Researcher: How does an antibody grip a surface that mixes greasy side chains with arginines and exposed backbone? The target is large ribosomal subunit protein mL53.

Target: MAAPKALINLKAVKEIAVQFCPFLRNVRATREFLARVNVERVRKTNYACVLRTDVRHDGSAPCVTVSFNDDEKLVMKSERLLCEEMLSAVQKLCQQKEPPSDTKK

Starting Fv, numbered sequentially along each chain: VH: QVQLQQSGTELMRPGASVKISCKAFGYTFSLYPMNWMKQRPGQGLDWIGYIFAFNNKNTNNRKFKGKATLTVDRSSSTAYMELSSLTSEDSAVYYCARLGDDYGALDYWGQGTLVTVSA VL: DIVLTQSPTYLAVSLGQRATISCRASESLYYKGNNYLHWYQQKPGQPPKLLIYRASTLASGIPARFSGSGSRTDFTLTINPVETDDVATYYCQQALRLPLTFGSGTKLEIK

Computed backbone of the complex, before any changes:
Amino acid sequence: MAAPKALINLKAVKEIAVQFCPFLRNVRATREFLARVNVERVRKTNYACVLRTDVRHDGSAPCVTVSFNDDEKLVMKSERLLCEEMLSAVQKLCQQKEPPSDTKK
Amino acid sequence: QVQLQQSGTELMRPGASVKISCKAFGYTFSLYPMNWMKQRPGQGLDWIGYIFAFNNKNTNNRKFKGKATLTVDRSSSTAYMELSSLTSEDSAVYYCARLGDDYGALDYWGQGTLVTVSA
Amino acid sequence: DIVLTQSPTYLAVSLGQRATISCRASESLYYKGNNYLHWYQQKPGQPPKLLIYRASTLASGIPARFSGSGSRTDFTLTINPVETDDVATYYCQQALRLPLTFGSGTKLEIK
Repeated sequence: MAAPKALINLKAVKEIAVQFCPFLRNVRATREFLARVNVERVRKTNYACVLRTDVRHDGSAPCVTVSFNDDEKLVMKSERLLCEEMLSAVQKLCQQKEPPSDTKK
Repeated sequence: QVQLQQSGTELMRPGASVKISCKAFGYTFSLYPMNWMKQRPGQGLDWIGYIFAFNNKNTNNRKFKGKATLTVDRSSSTAYMELSSLTSEDSAVYYCARLGDDYGALDYWGQGTLVTVSA
Repeated sequence: DIVLTQSPTYLAVSLGQRATISCRASESLYYKGNNYLHWYQQKPGQPPKLLIYRASTLASGIPARFSGSGSRTDFTLTINPVETDDVATYYCQQALRLPLTFGSGTKLEIK
């Protein structure tokens, strides 16, 4: 029906860490983001990328941290973001950091 | 949609162990903590604990430490609870329930599994 | 552990009248703008069913004759008007601290 959503390519990503408190906070967008990056079509772009979760009970706000191979980090305070906003931000950085395919000297 | 189907009634002898199941349908099982509750006849509800299937994180009520063990099988979207060293005090209906999208509410419950331990 | 005390234990109400069920918490359930108190209905032979979450927000598919009010330690479930389908036991549950705890229940019957 609708056009497929753009595929996130994790080649430049070392780790995605998701922390959230589902007992005390609204975590819907954070949970959706986790679901969207954990599908096989995304994971197969880089099986070395670690996907880590931390369920909290302390009332802390949800947070998604994307660590890139170049040691940069994207930190998203996901309670105030839509899942699509988070995916777009990750995709943009992934595209900027993606090595050119088949461009050898 | 969302539905939790529990295994059937268990008739058990003292000292045995029993493992009951809760199969999830209609949502992404690994992303919602699964909770377990005990209800004895004429008594209220006791929270046993939860398990988060994504990373197998679990937390049990101290009251059930050593009694109840929570596990999951992600491939079958099934949560399990094992009760060990059964006594008549363990005779109850046991429920699984999903921690919902918002604020710690238990929004969908299984139908319950009756465990009866003979005297 | 947070103790929830419900009153009355037993309530008989005429059809069409108002039923009021109280839940008192041993400590405040208020945190950052929300009261972490939920209400459930349990009919005989059935699992509990979520009625109200965060003290006053009606769960999906629940009729508007159910309402919740209160804050911090004192909470109320109101059924108005009471119908025959409402014969059940009602439980409050707090979600602020682990372990999650439930009230002892209020059994509603029709006079």

Modeller: All structures and binding changes here are computed, not measured. Each trial is compared with the parent sequence, the best design so far.

Researcher: Heavy-chain F52 rests on target F20 and V55, heavy-chain Y103 on target R25 and N26. How would F52K+Y103D fare?

Modeller: Likely far worse, with no reliable pose. Lysine may suit that hydrophobic patch poorly, but either mutation could be responsible.

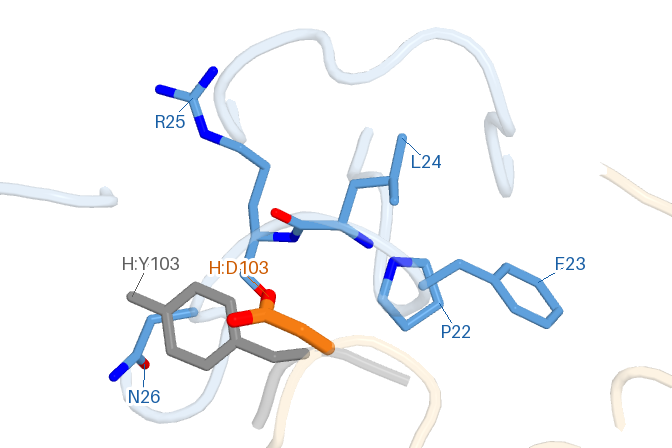
Heavy-chain Y103D overlaid on the parent's pose near target P22 to N26, with the old side chain gray, the new orange and the target blue. These views use one predicted model apiece and draw its polar contacts as dashes; only those that persist from model to model count as bonds in the text.

Researcher: Heavy-chain D101 forms a salt bridge with target R31; light-chain Y36 touches target L24 and hydrogen-bonds its backbone. Is D101L+Y36T better, worse or a tie?

Modeller: A predicted tie, so the parent stays. Leucine only grazes target P22, and threonine L24. Heavy-chain D102 gains contacts with target V27, perhaps compensating.

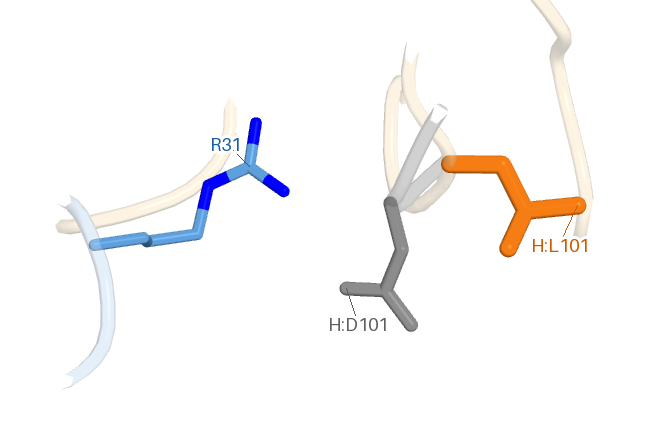
Heavy-chain D101L beside target R31.

Researcher: Heavy-chain F54 sits among target L34, N38, L51 and T53; light-chain L98 meets target F23 and H57. Gain, loss or no change from F54Y+L98M?

Modeller: A predicted loss, and the pose is uncertain. Burying a hydroxyl may be costly, though the methionine could also matter.

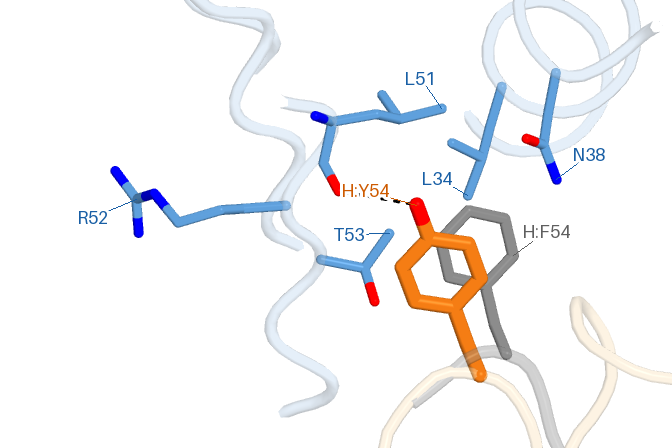
Heavy-chain F54Y among target L34, N38, L51, R52 and T53.

Researcher: Heavy-chain Y32 lies against target R31. What does Y32F do to affinity?

Modeller: Predicted affinity rises, making this the parent. The ring still meets R31, so the hydroxyl seems dispensable, and removing it may make burial cheaper.

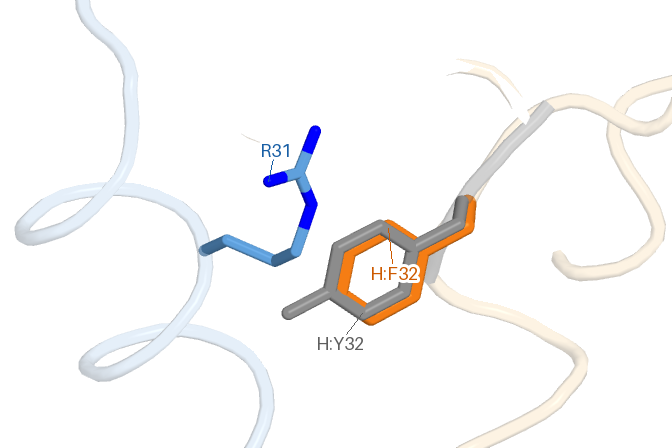
Heavy-chain Y32F beside target R31.

Researcher: Heavy-chain F52 covers target F20 and V55. Should I prioritize F52M?

Modeller: No, predicted binding falls. Methionine reaches both residues, but heavy-chain Y50 loses target V55. A rigid ring probably fits better than a flexible chain.

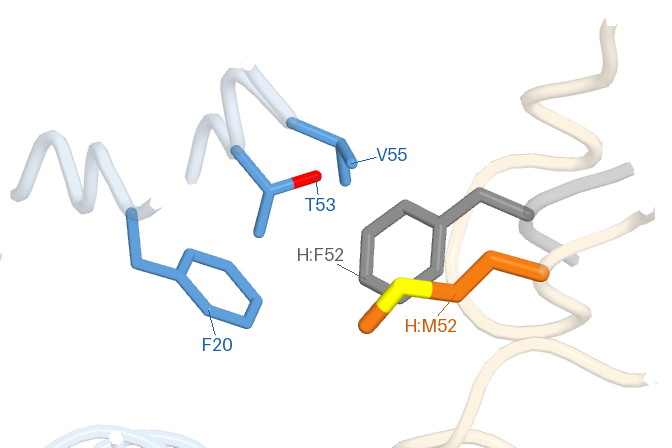
Heavy-chain F52M near target F20, T53 and V55.

Researcher: Heavy-chain L31 touches target R31, L34 and A35, with a backbone hydrogen bond to R31; light-chain L96 grazes target L24. Does L31Q+L96V improve on the parent?

Modeller: No, predicted binding declines sharply, without a dependable pose. Glutamine may be too polar for that helix face, although the valine's share is unknown.

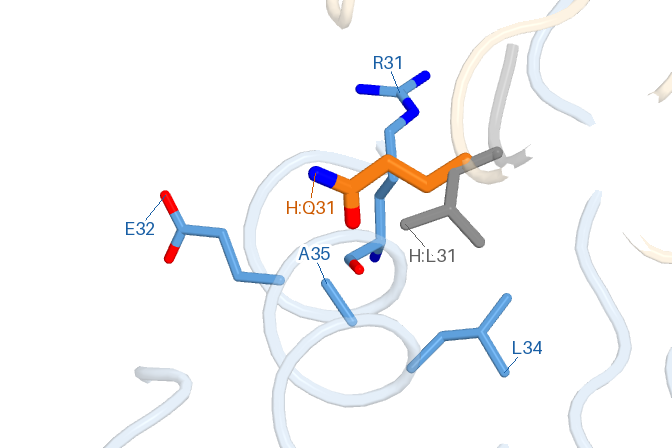
Heavy-chain L31Q near target R31, E32, L34 and A35.

Researcher: Heavy-chain Y50 contacts target F23 and V55, while heavy-chain G100 brushes target R31. How would Y50F+G100I fare?

Modeller: Likely far worse, and the pose is unresolved. Isoleucine might crowd the loop where glycine fits, or the tyrosine hydroxyl might matter.

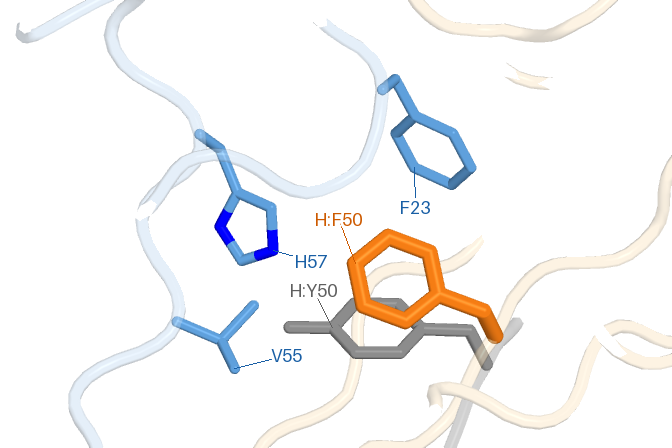
Heavy-chain Y50F near target F23, V55 and H57.

Researcher: Light-chain Y31 leans on target G59. How would you classify Y31K?

Modeller: A predicted tie, so it is not kept. Lysine hydrogen-bonds the backbone of target D58, apparently an even trade for the ring's packing.

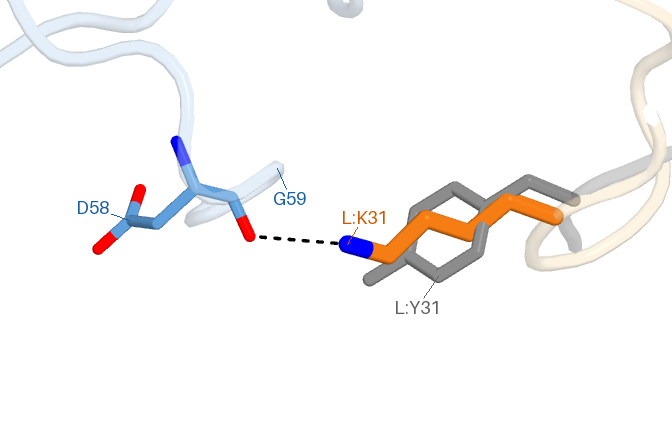
Light-chain Y31K beside target D58 and G59.

Researcher: Heavy-chain F54 spans target L34, N38, L51 and T53. Gain or loss from F54K?

Modeller: A large predicted loss. Lysine keeps only T53, and heavy-chain N55 loses a hydrogen bond to that residue. This largely nonpolar hollow appears to need the ring's bulk.

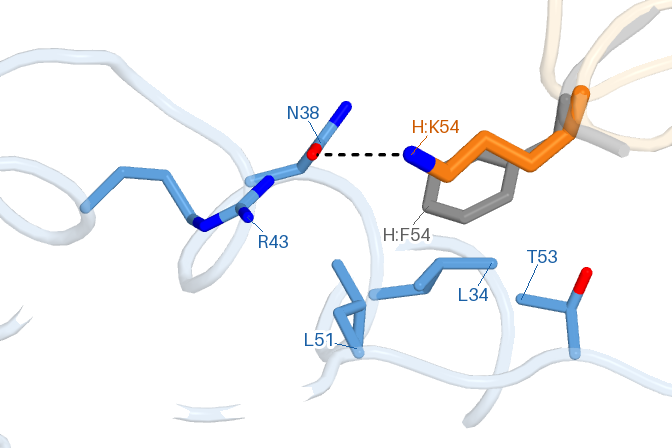
Heavy-chain F54K among target L34, N38, R43, L51 and T53.

Researcher: Heavy-chain Y103 lies along target L24, R25 and N26; light-chain L100 touches target F23. How does affinity respond to Y103E+L100W?

Modeller: Predicted affinity holds steady, and the parent stays. Glutamate touches only R25, with no salt bridge, while tryptophan keeps F23. Both may be tolerated, or their effects may cancel.

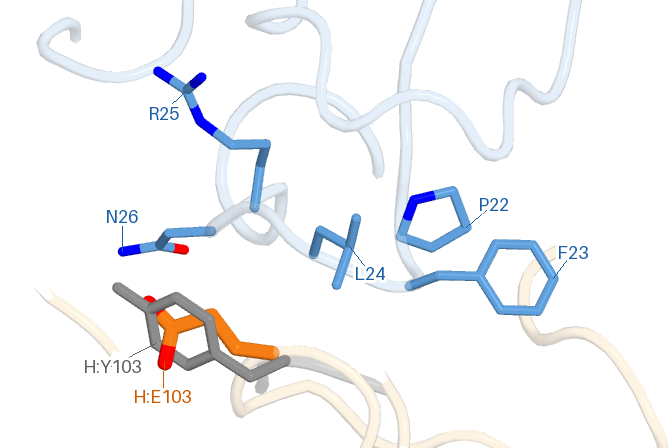
Heavy-chain Y103E beside target P22 to N26.

Researcher: Heavy-chain F32 meets target R31, and heavy-chain L99 meets target P22 and F23. Is F32Y+L99T worth prioritizing?

Modeller: No, predicted binding falls. Tyrosine keeps R31, while threonine retains only F23. Undoing the favorable Y32F could explain the drop, so threonine's effect is unclear.

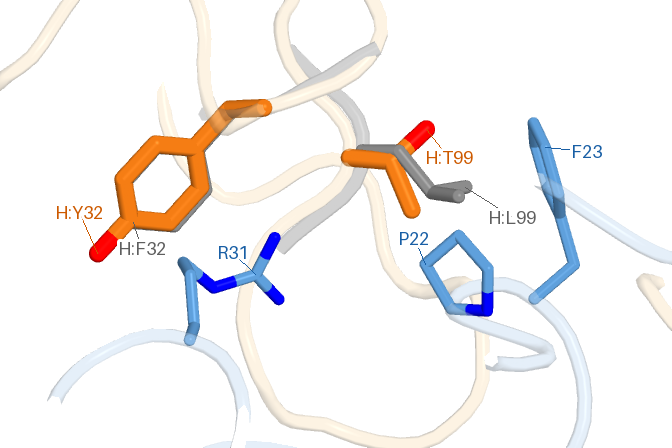
Heavy-chain L99T and F32Y near target P22, F23 and R31.

Researcher: Light-chain Y31 rests on target G59, light-chain L98 on target F23 and H57. Does Y31F+L98F beat the parent?

Modeller: Yes, predicted binding improves, and both carry forward. Each keeps its partners, and heavy-chain N35 now reaches target F23, though heavy-chain K57 loses its polar contacts. An added ring may fit F23 and H57 more snugly, but neither mutation is isolated.

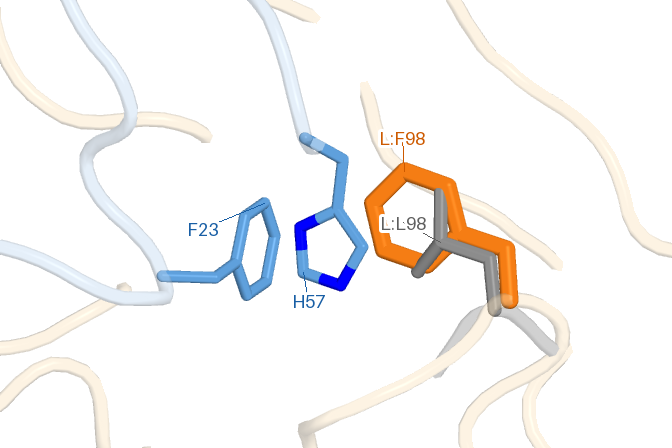
Light-chain L98F beside target F23 and H57.

Researcher: Heavy-chain L99 touches target P22 and F23; light-chain A95 hydrogen-bonds target H57 through its backbone. How would L99V+A95S fare?

Modeller: Likely better, and this becomes the parent. Serine keeps that bond and valine keeps F23. Heavy-chain P33 now touches target F23, heavy-chain Y103 regains target L24, and heavy-chain G104 forms a backbone bond with F23. Smaller valine may let that loop settle closer, though serine could contribute.

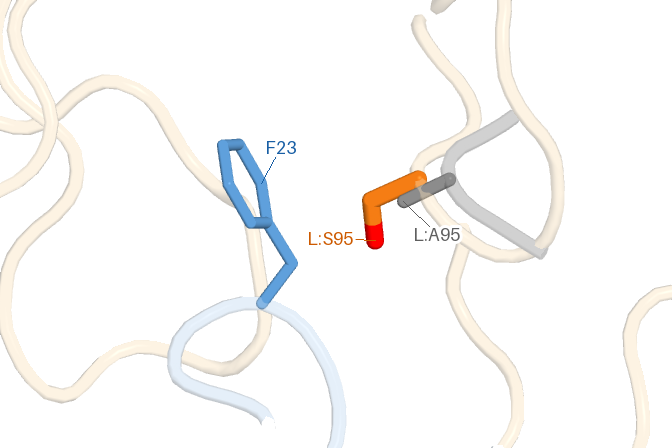
Light-chain A95S with target F23.

Researcher: Heavy-chain D101 now forms salt bridges with target R28 and R31; light-chain F98 contacts target F23 and H57. Better, worse or a tie for D101I+F98V?

Modeller: Far worse, by prediction. Isoleucine finds no stable partner, while valine still touches both residues. Losing D101 was tolerated earlier, so the smaller light-chain side chain may matter more, unless the aspartate has grown in importance.

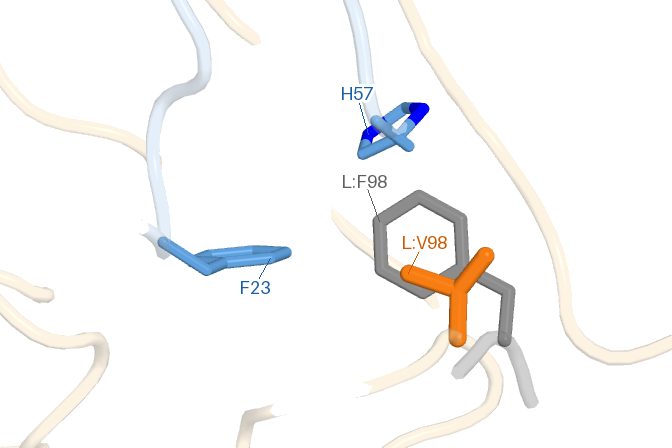
Light-chain F98V beside target F23 and H57.

Researcher: Heavy-chain G104 bonds backbone to backbone with target F23, and light-chain L96's backbone bonds to target H57. Gain or loss from G104E+L96Q?

Modeller: A large predicted loss, with no trustworthy pose. Glutamate may not fit where glycine approaches so closely, but the glutamine could also be at fault.

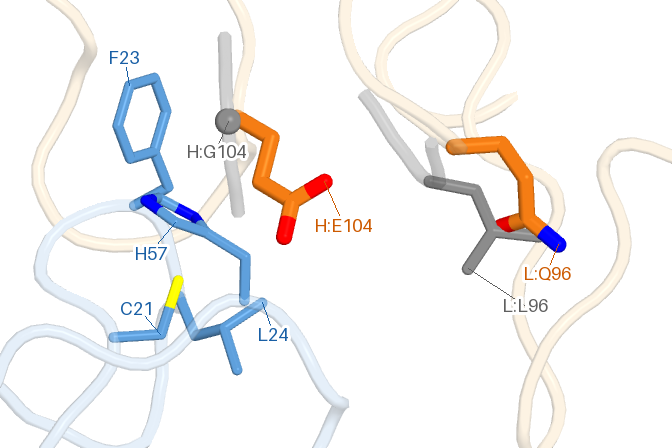
Heavy-chain G104E and light-chain L96Q near target C21, F23, L24 and H57.

Researcher: Which design comes out best, and what does this target want?

Modeller: The best carries heavy-chain Y32F+L99V and light-chain Y31F+A95S+L98F. It has a confidently modelled interface and is predicted to bind far better than the start.

Final sequence: VH: QVQLQQSGTELMRPGASVKISCKAFGYTFSLFPMNWMKQRPGQGLDWIGYIFAFNNKNTNNRKFKGKATLTVDRSSSTAYMELSSLTSEDSAVYYCARVGDDYGALDYWGQGTLVTVSA VL: DIVLTQSPTYLAVSLGQRATISCRASESLYFKGNNYLHWYQQKPGQPPKLLIYRASTLASGIPARFSGSGSRTDFTLTINPVETDDVATYYCQQSLRFPLTFGSGTKLEIK

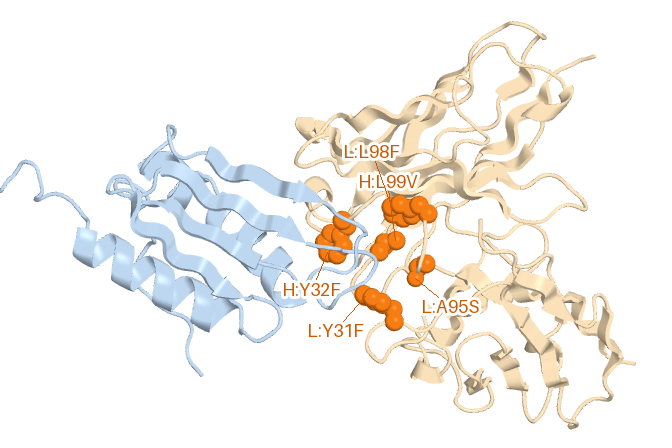
The final complex, target pale blue and binder pale orange, with mutated side chains as orange spheres.

Modeller: The predictions favor enclosing target F23 with mostly nonpolar side chains, including heavy-chain Y50 and V99 and light-chain F98 and L100. They favor phenylalanine at heavy-chain 52 and 54 over the target's hydrophobic strand and helix residues, and at heavy-chain 32 against target R31. Heavy-chain D101 pairs with target arginines, though its necessity is unproven, and light-chain 31 tolerates lysine.

They disfavor lysine at heavy-chain 54 and methionine at 52. More tentatively, because the evidence comes from paired mutations, they favor keeping heavy-chain L31, G100 and G104 and avoiding a small side chain at light-chain 98.